Scientist: How can a small helical binder cover exposed aromatic rings while also accommodating the charged side chains around them? That is the problem posed by this site on a CHC2-type zinc finger domain-containing protein from Muribaculaceae.

The target sequence is MTIDEIRKIPLVEFLNQLGYQPTGRDSKGLWFYSPYRNERKPSFHVNPRKNVWFDFGSGAGGDIFTLAGELCNSGEFMRQAEYIAEKMKMPVEKPYKPVPFIEQPTFENLMVSNLESPALLKYLADRGIPRNIAQRWCVQVNYRLHGKDYYAIGFENSAHGFELRYPNKNKIQTSSVKPILCSQFYI

The starting binder is SLYKELKAGGLEGVLNFMKKELMKTLAELDKKGNDKLKKEVKDIFLDFFLDILDIKKDNGLSSEEKFEKGFKKAKKFMSSLIEALKSN

Predicted structure:
Amino acid sequence: MTIDEIRKIPLVEFLNQLGYQPTGRDSKGLWFYSPYRNERKPSFHVNPRKNVWFDFGSGAGGDIFTLAGELCNSGEFMRQAEYIAEKMKMPVEKPYKPVPFIEQPTFENLMVSNLESPALLKYLADRGIPRNIAQRWCVQVNYRLHGKDYYAIGFENSAHGFELRYPNKNKIQTSSVKPILCSQFYI
Amino acid sequence: SLYKELKAGGLEGVLNFMKKELMKTLAELDKKGNDKLKKEVKDIFLDFFLDILDIKKDNGLSSEEKFEKGFKKAKKFMSSLIEALKSN
Repeated sequence: MTIDEIRKIPLVEFLNQLGYQPTGRDSKGLWFYSPYRNERKPSFHVNPRKNVWFDFGSGAGGDIFTLAGELCNSGEFMRQAEYIAEKMKMPVEKPYKPVPFIEQPTFENLMVSNLESPALLKYLADRGIPRNIAQRWCVQVNYRLHGKDYYAIGFENSAHGFELRYPNKNKIQTSSVKPILCSQFYI
Repeated sequence: SLYKELKAGGLEGVLNFMKKELMKTLAELDKKGNDKLKKEVKDIFLDFFLDILDIKKDNGLSSEEKFEKGFKKAKKFMSSLIEALKSN
């Protein structure tokens, strides 16, 4: 079962599999007791057509992965996917086989670390990305190119590699690397 | 201004702010026992929530464009909320 197939699992079917039944309905969907909080009134709403939920008791909402995150207490996407597959008794297909790390002839000494560079954090903050969001969703990538050392902001892409962004003067290079190669891009 | 305060958090910041406003409104309506108005407020918010999710999924929009669209939807939500509160 692929990630896209998991995304299509109806929330109502997922909730039924977990032992939850609707307690009411309205013109936009179905009401449930929260599957992850104790409450006296049903505050958990599912829109079956859009396959999304909102919990008026907690203010949380999202798709099936976000719900799995509440249930398994994890913000990690692959753990959420594995939780859904386990509860639906379906194996999760790994992403299409990983592309081997392809060291391009011009990249050397590639290293991925936590995003802690003040310059990179300032770059992101100037563009409206707060430090706590930047450090949660991005990494720092250090590398050598043509005998010079560089560092860049890495974003994990859908192939489990990284796309890079860095404040290199008037030039930003972009490349996509699957699954473990860093990318550069131009702006 | 509210625009400036929310811009740093982008689309997610808009959503989180509106969630806070929603919870305050629902708590006040709970104190008054106004179940009909609570249902109307929840219904209006569900429309806004779907709009934000649609904006979030639109890969043709930049982060700035997503914020601008989200902020516009937030203003529409607040307008609808105020109208609902005035009617009751």

Colleague: All structures and binding effects here come from prediction, not laboratory measurement. The binder's second and third helices lie against target F54 and F56, with a salt-bridge partner nearby in target K28. I'll label target residues as such; all others are the binder's. Each mutant is compared with the baseline, the best design so far.

Scientist: What does K42→L, in helix 3, do?

Colleague: The predicted effect is strongly negative. K42 rests against target F56, and with leucine no reliable complex emerges. Lysine's long, flexible chain may suit that spot better than a shorter, branched one.

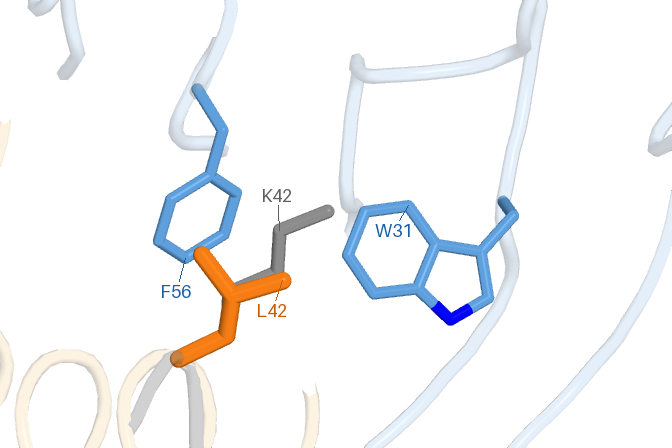
K42→L on the baseline pose near target W31 and F56, with the old side chain gray, the new one orange and target residues blue. The close-ups each come from a single predicted structure, whose polar contacts are dashed; the text counts only contacts that most of the models share.

Scientist: And G13→S, K39→E and S87→N together?

Colleague: Predicted affinity is essentially unchanged. Positions 13 and 87 make no lasting target contact either way, and E39, in helix 3, only grazes target W31.

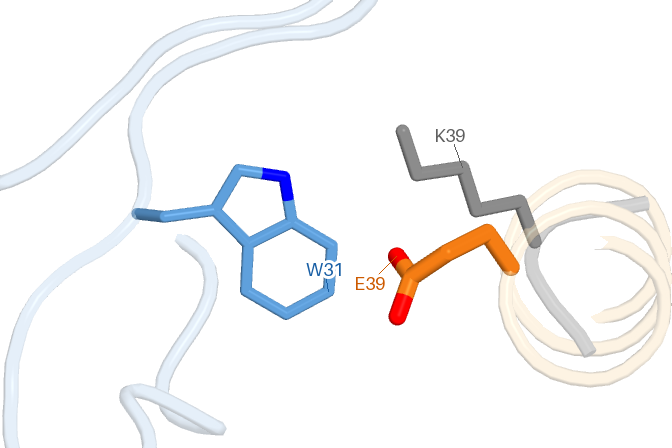
K39→E beside target W31.

Scientist: What about L22→K and L26→F in helix 2, with F45→M in helix 3?

Colleague: That mutant is predicted to bind far worse, with no dependable placement. In the baseline, L22 and F45 both cover target F54 and F56, while L26 brushes the latter. Disturbing this hydrophobic cluster is a plausible cause, but no single edit can be blamed.

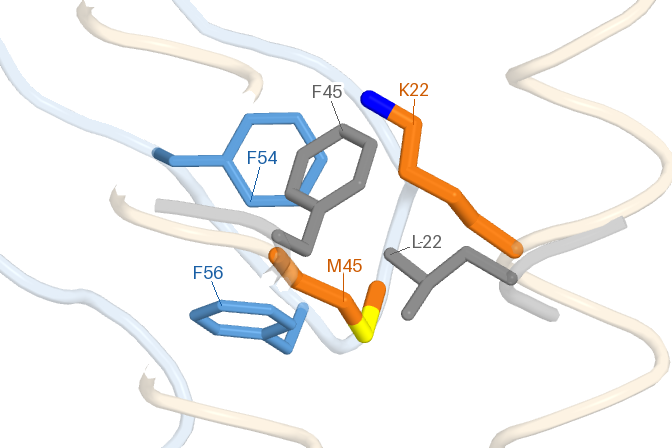
L22→K and F45→M on the baseline pose, with target F54 and F56.

Scientist: Suppose we pair K42→F with F49→Y in helix 3?

Colleague: The predicted effect is neutral. F42 keeps target F56 and adds target W31. Y49 still lies against target F54, trading contact with target G61 for hydrogen bonds to the backbone of target W53 and G62. The new contacts bring no net gain.

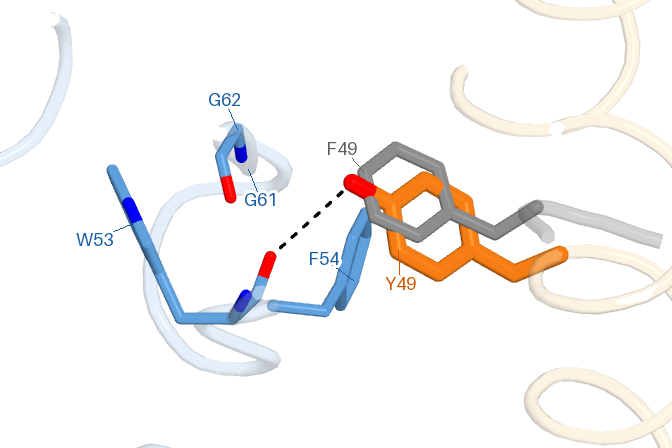
F49→Y among target W53, F54, G61 and G62.

Scientist: How do D43→E, L46→E and L50→F fare, all in helix 3?

Colleague: Predicted affinity falls. E43 loses aspartate's salt bridge and backbone hydrogen bond to target K28. E46 keeps leucine's contacts with target H45 and F56 and hydrogen-bonds to the histidine, but F45 loses target F56. F50 extends from target K50 to target N47 and V52. The lost contacts, or a carboxylate amid aromatic packing, may outweigh the gains.

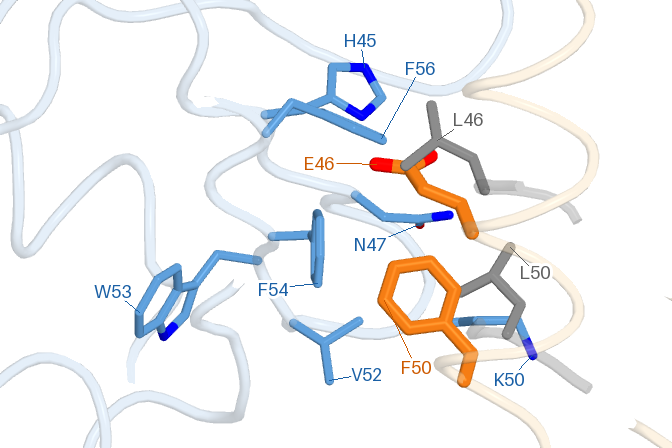
L46→E and L50→F near target H45, N47, K50, V52 and F56.

Scientist: Take A8→E in helix 1 with F45→L.

Colleague: It underperforms badly in silico, yielding no trustworthy arrangement. A8 has no stable target contact, so suspicion falls on removing the ring that spans target F54 and F56.

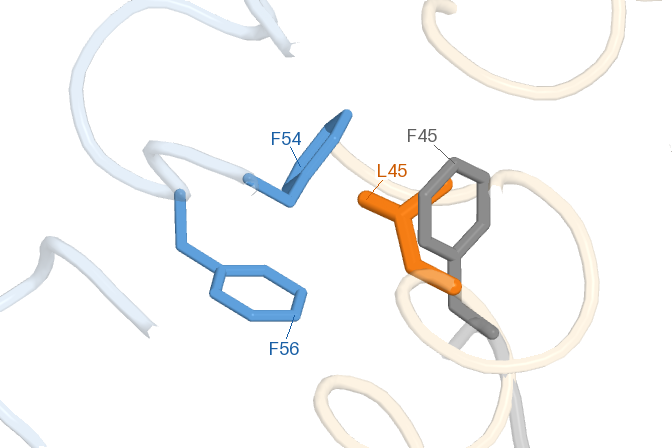
F45→L on the baseline pose, facing target F54 and F56.

Scientist: And F45→L with D43→E?

Colleague: Predicted affinity drops sharply, and the binder's position is again uncertain. Altering D43's link to target K28 could contribute, but the shared edit suggests that leucine cannot replace F45's broad aromatic face.

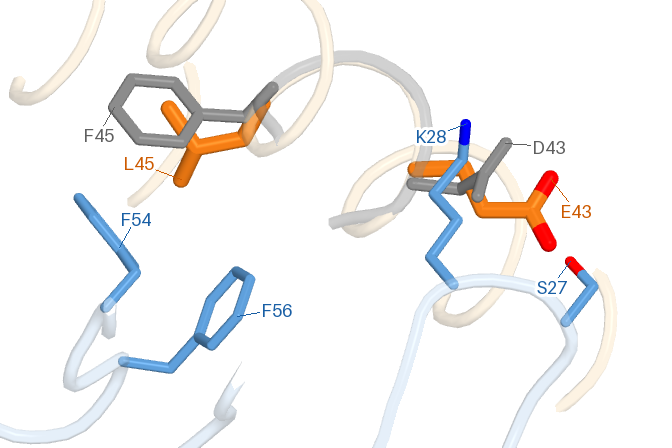
F45→L and D43→E near target K28, F54 and F56.

Scientist: What happens with K42→W alone?

Colleague: It is predicted to bind worse. Tryptophan keeps target F56 and reaches target W31 and S43, but the binder shifts. Since phenylalanine was tolerated alongside F49→Y, while leucine and tryptophan do poorly, shape probably matters more here than hydrophobicity.

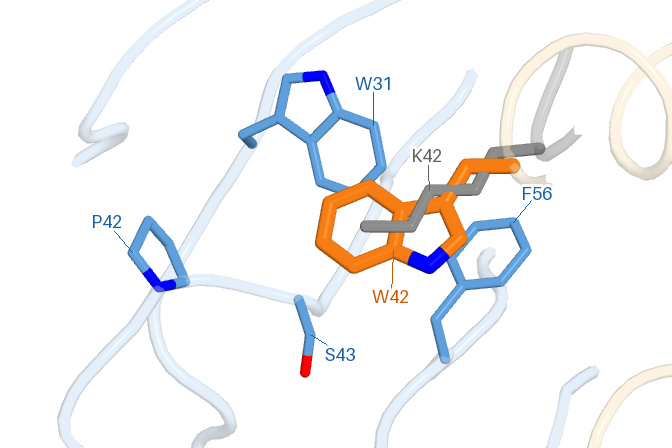
K42→W beside target W31, S43 and F56.

Scientist: What about K19→M, in helix 2?

Colleague: The predicted effect is negative. Lysine touches target F54 and G59 and hydrogen-bonds to that glycine's backbone. Methionine has no side-chain donor and retains only target F54. The binder moves, suggesting that the bond helps position it.

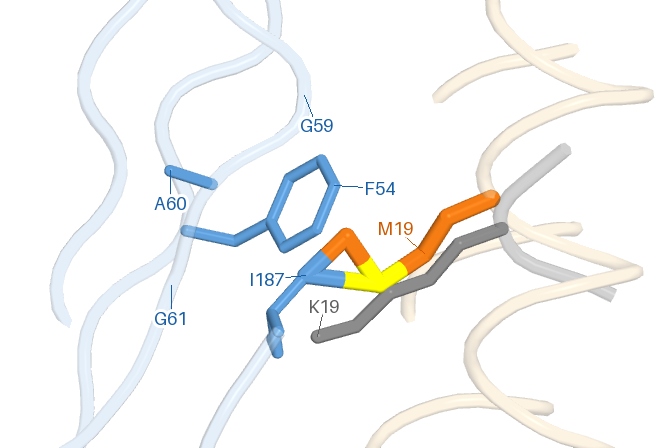
K19→M near target F54, G59, A60 and G61.

Scientist: And L50→W, in helix 3?

Colleague: Predicted affinity rises, so this becomes the baseline. Leucine touches only target K50, whereas tryptophan also covers target H45, N47 and V52. Its broad ring apparently suits this partly polar surface, even though D43 loses its salt bridge to target K28.

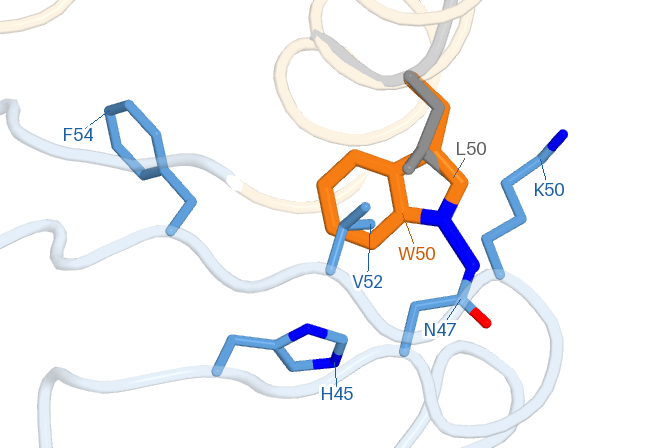
L50→W, with the old binder laid onto the new pose, among target H45, N47, K50 and V52.

Scientist: How does L22→N do, in helix 2?

Colleague: It performs about equally in silico. Asparagine gives up target F54 and only skims target F56, and L46 loses contact with target K28. However, L26 settles against target F56, perhaps compensating.

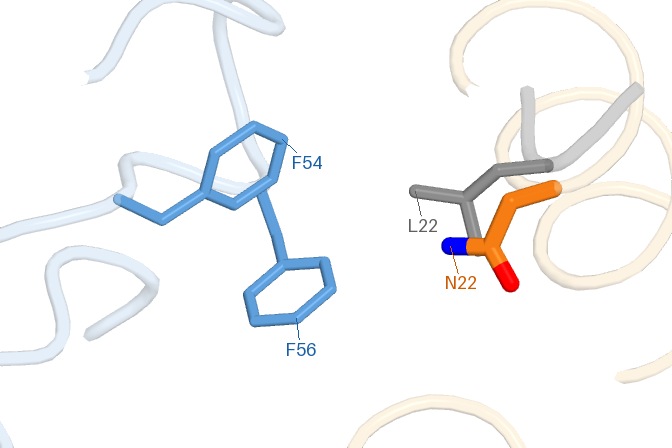
L22→N beside target F54 and F56.

Scientist: What of L26→M with K56→A?

Colleague: There is little predicted change. Methionine drops leucine's faint contact with target F56, and position 56, in helix 3, has no regular partner before or after. K19 also stops packing against target G59, at no evident cost.

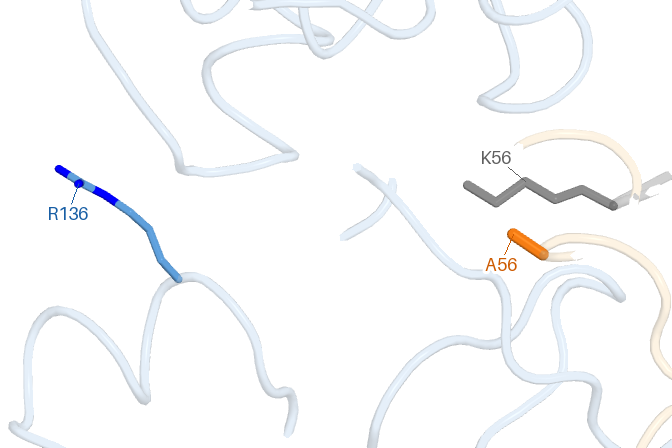
K56→A with target R136.

Scientist: And L26→E by itself?

Colleague: This mutant underperforms in silico. Like leucine, glutamate hardly meets target F56, so the cause may be indirect. K19 loses its hydrogen bond to target G59, and F45 loses target F54. New packing by M18, K42 and L46 apparently fails to compensate.

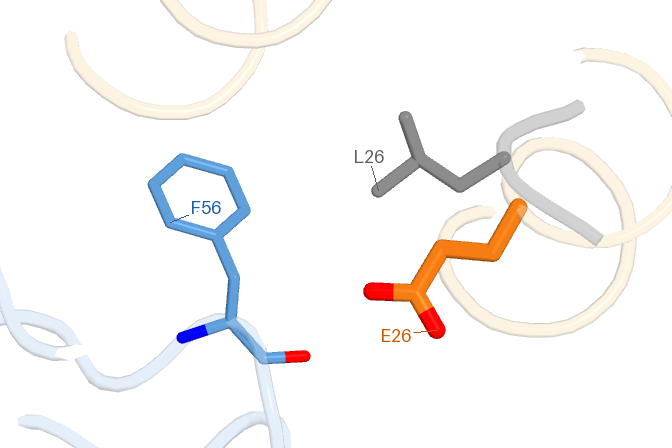
L26→E near target F56.

Scientist: Consider F45→Q, L46→F and L53→D, along helix 3.

Colleague: It is predicted to bind much worse, and no convincing complex forms. The edits remove F45's ring, enlarge L46 against target K28, H45 and F56, and replace the leucine on target V52 with a charge. Any could hurt.

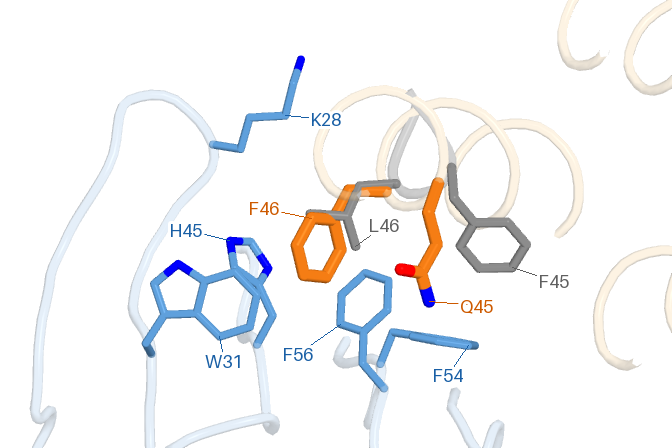
L46→F and F45→Q on the baseline pose, near target K28, H45, F54 and F56.

Scientist: What about K20→L and D30→E in helix 2, plus K57→R in helix 3?

Colleague: They outperform the baseline in silico, and all three carry forward. K20 had no lasting contact, but L20 meets target F155. E30 stays unengaged, while R57 lightly touches target K50 and D63 as well as lysine's partner, target V52. The binder shifts, and E5 in helix 1 gains a hydrogen bond to target N132, packing against target I133 and a salt bridge to target R136. Engaging this second patch probably helps, though no edit is isolated.

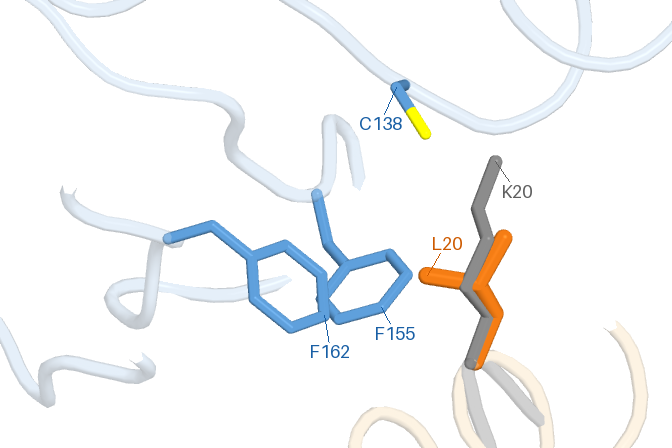
K20→L, with the old binder laid onto the new pose, near target C138, F155 and F162.

Scientist: And E21→V in helix 2 with L53→M in helix 3?

Colleague: The predicted effect is positive, and both are kept. Valine gives up glutamate's hydrogen bond to target W137 but still lies against it. Methionine retains target V52 and reaches target G62. L20 gains target I129 and C138, while W50 loses target H45. Better nonpolar fit may explain the gain, which belongs to the pair.

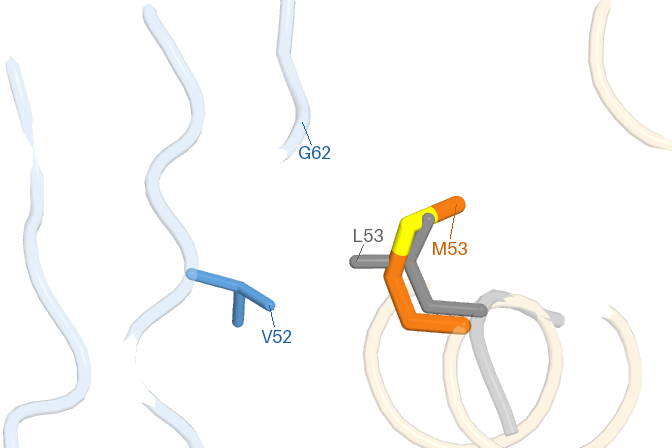
L53→M beside target V52 and G62.

Scientist: Which design is best overall?

Colleague: That one, combining L50→W, K20→L, D30→E, K57→R, E21→V and L53→M. It is predicted to bind far better than the start, with a confidently modelled interface.

Its sequence is SLYKELKAGGLEGVLNFMKLVLMKTLAELEKKGNDKLKKEVKDIFLDFFWDIMDIKRDNGLSSEEKFEKGFKKAKKFMSSLIEALKSN

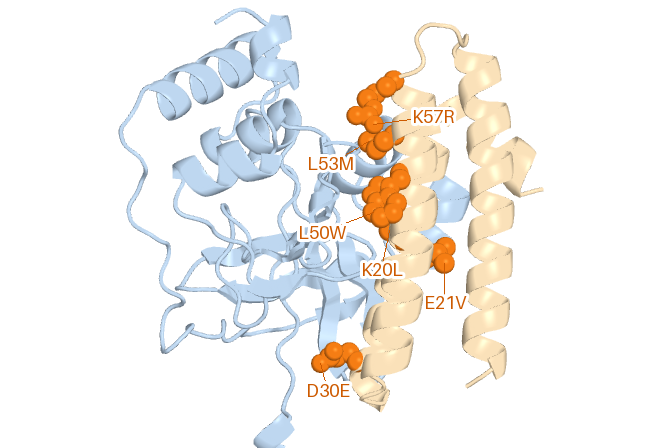
The final complex, with the target pale blue, the binder pale orange and side chains that differ from the start as orange spheres.

Scientist: So what does this target want from a binder?

Colleague: The predictions favor aromatic F45 and F49 over target F54, with F45, L46 and K42 covering target F56. They favor a hydrogen-bond donor at 19 for target G59, a broad ring at 50 and a flexible nonpolar chain at 53 over target V52. On the second patch, nonpolar F17, L20 and V21 cover target I129, I133, W137 and C138. Acidic E5, D47 and D54 pair with target R136, K28 and K50, respectively.

They argue against leucine or tryptophan at 42, methionine at 19 and glutamate at 26. Replacing F45 also looks risky: every such mutant does far worse in silico, although each carries other edits too.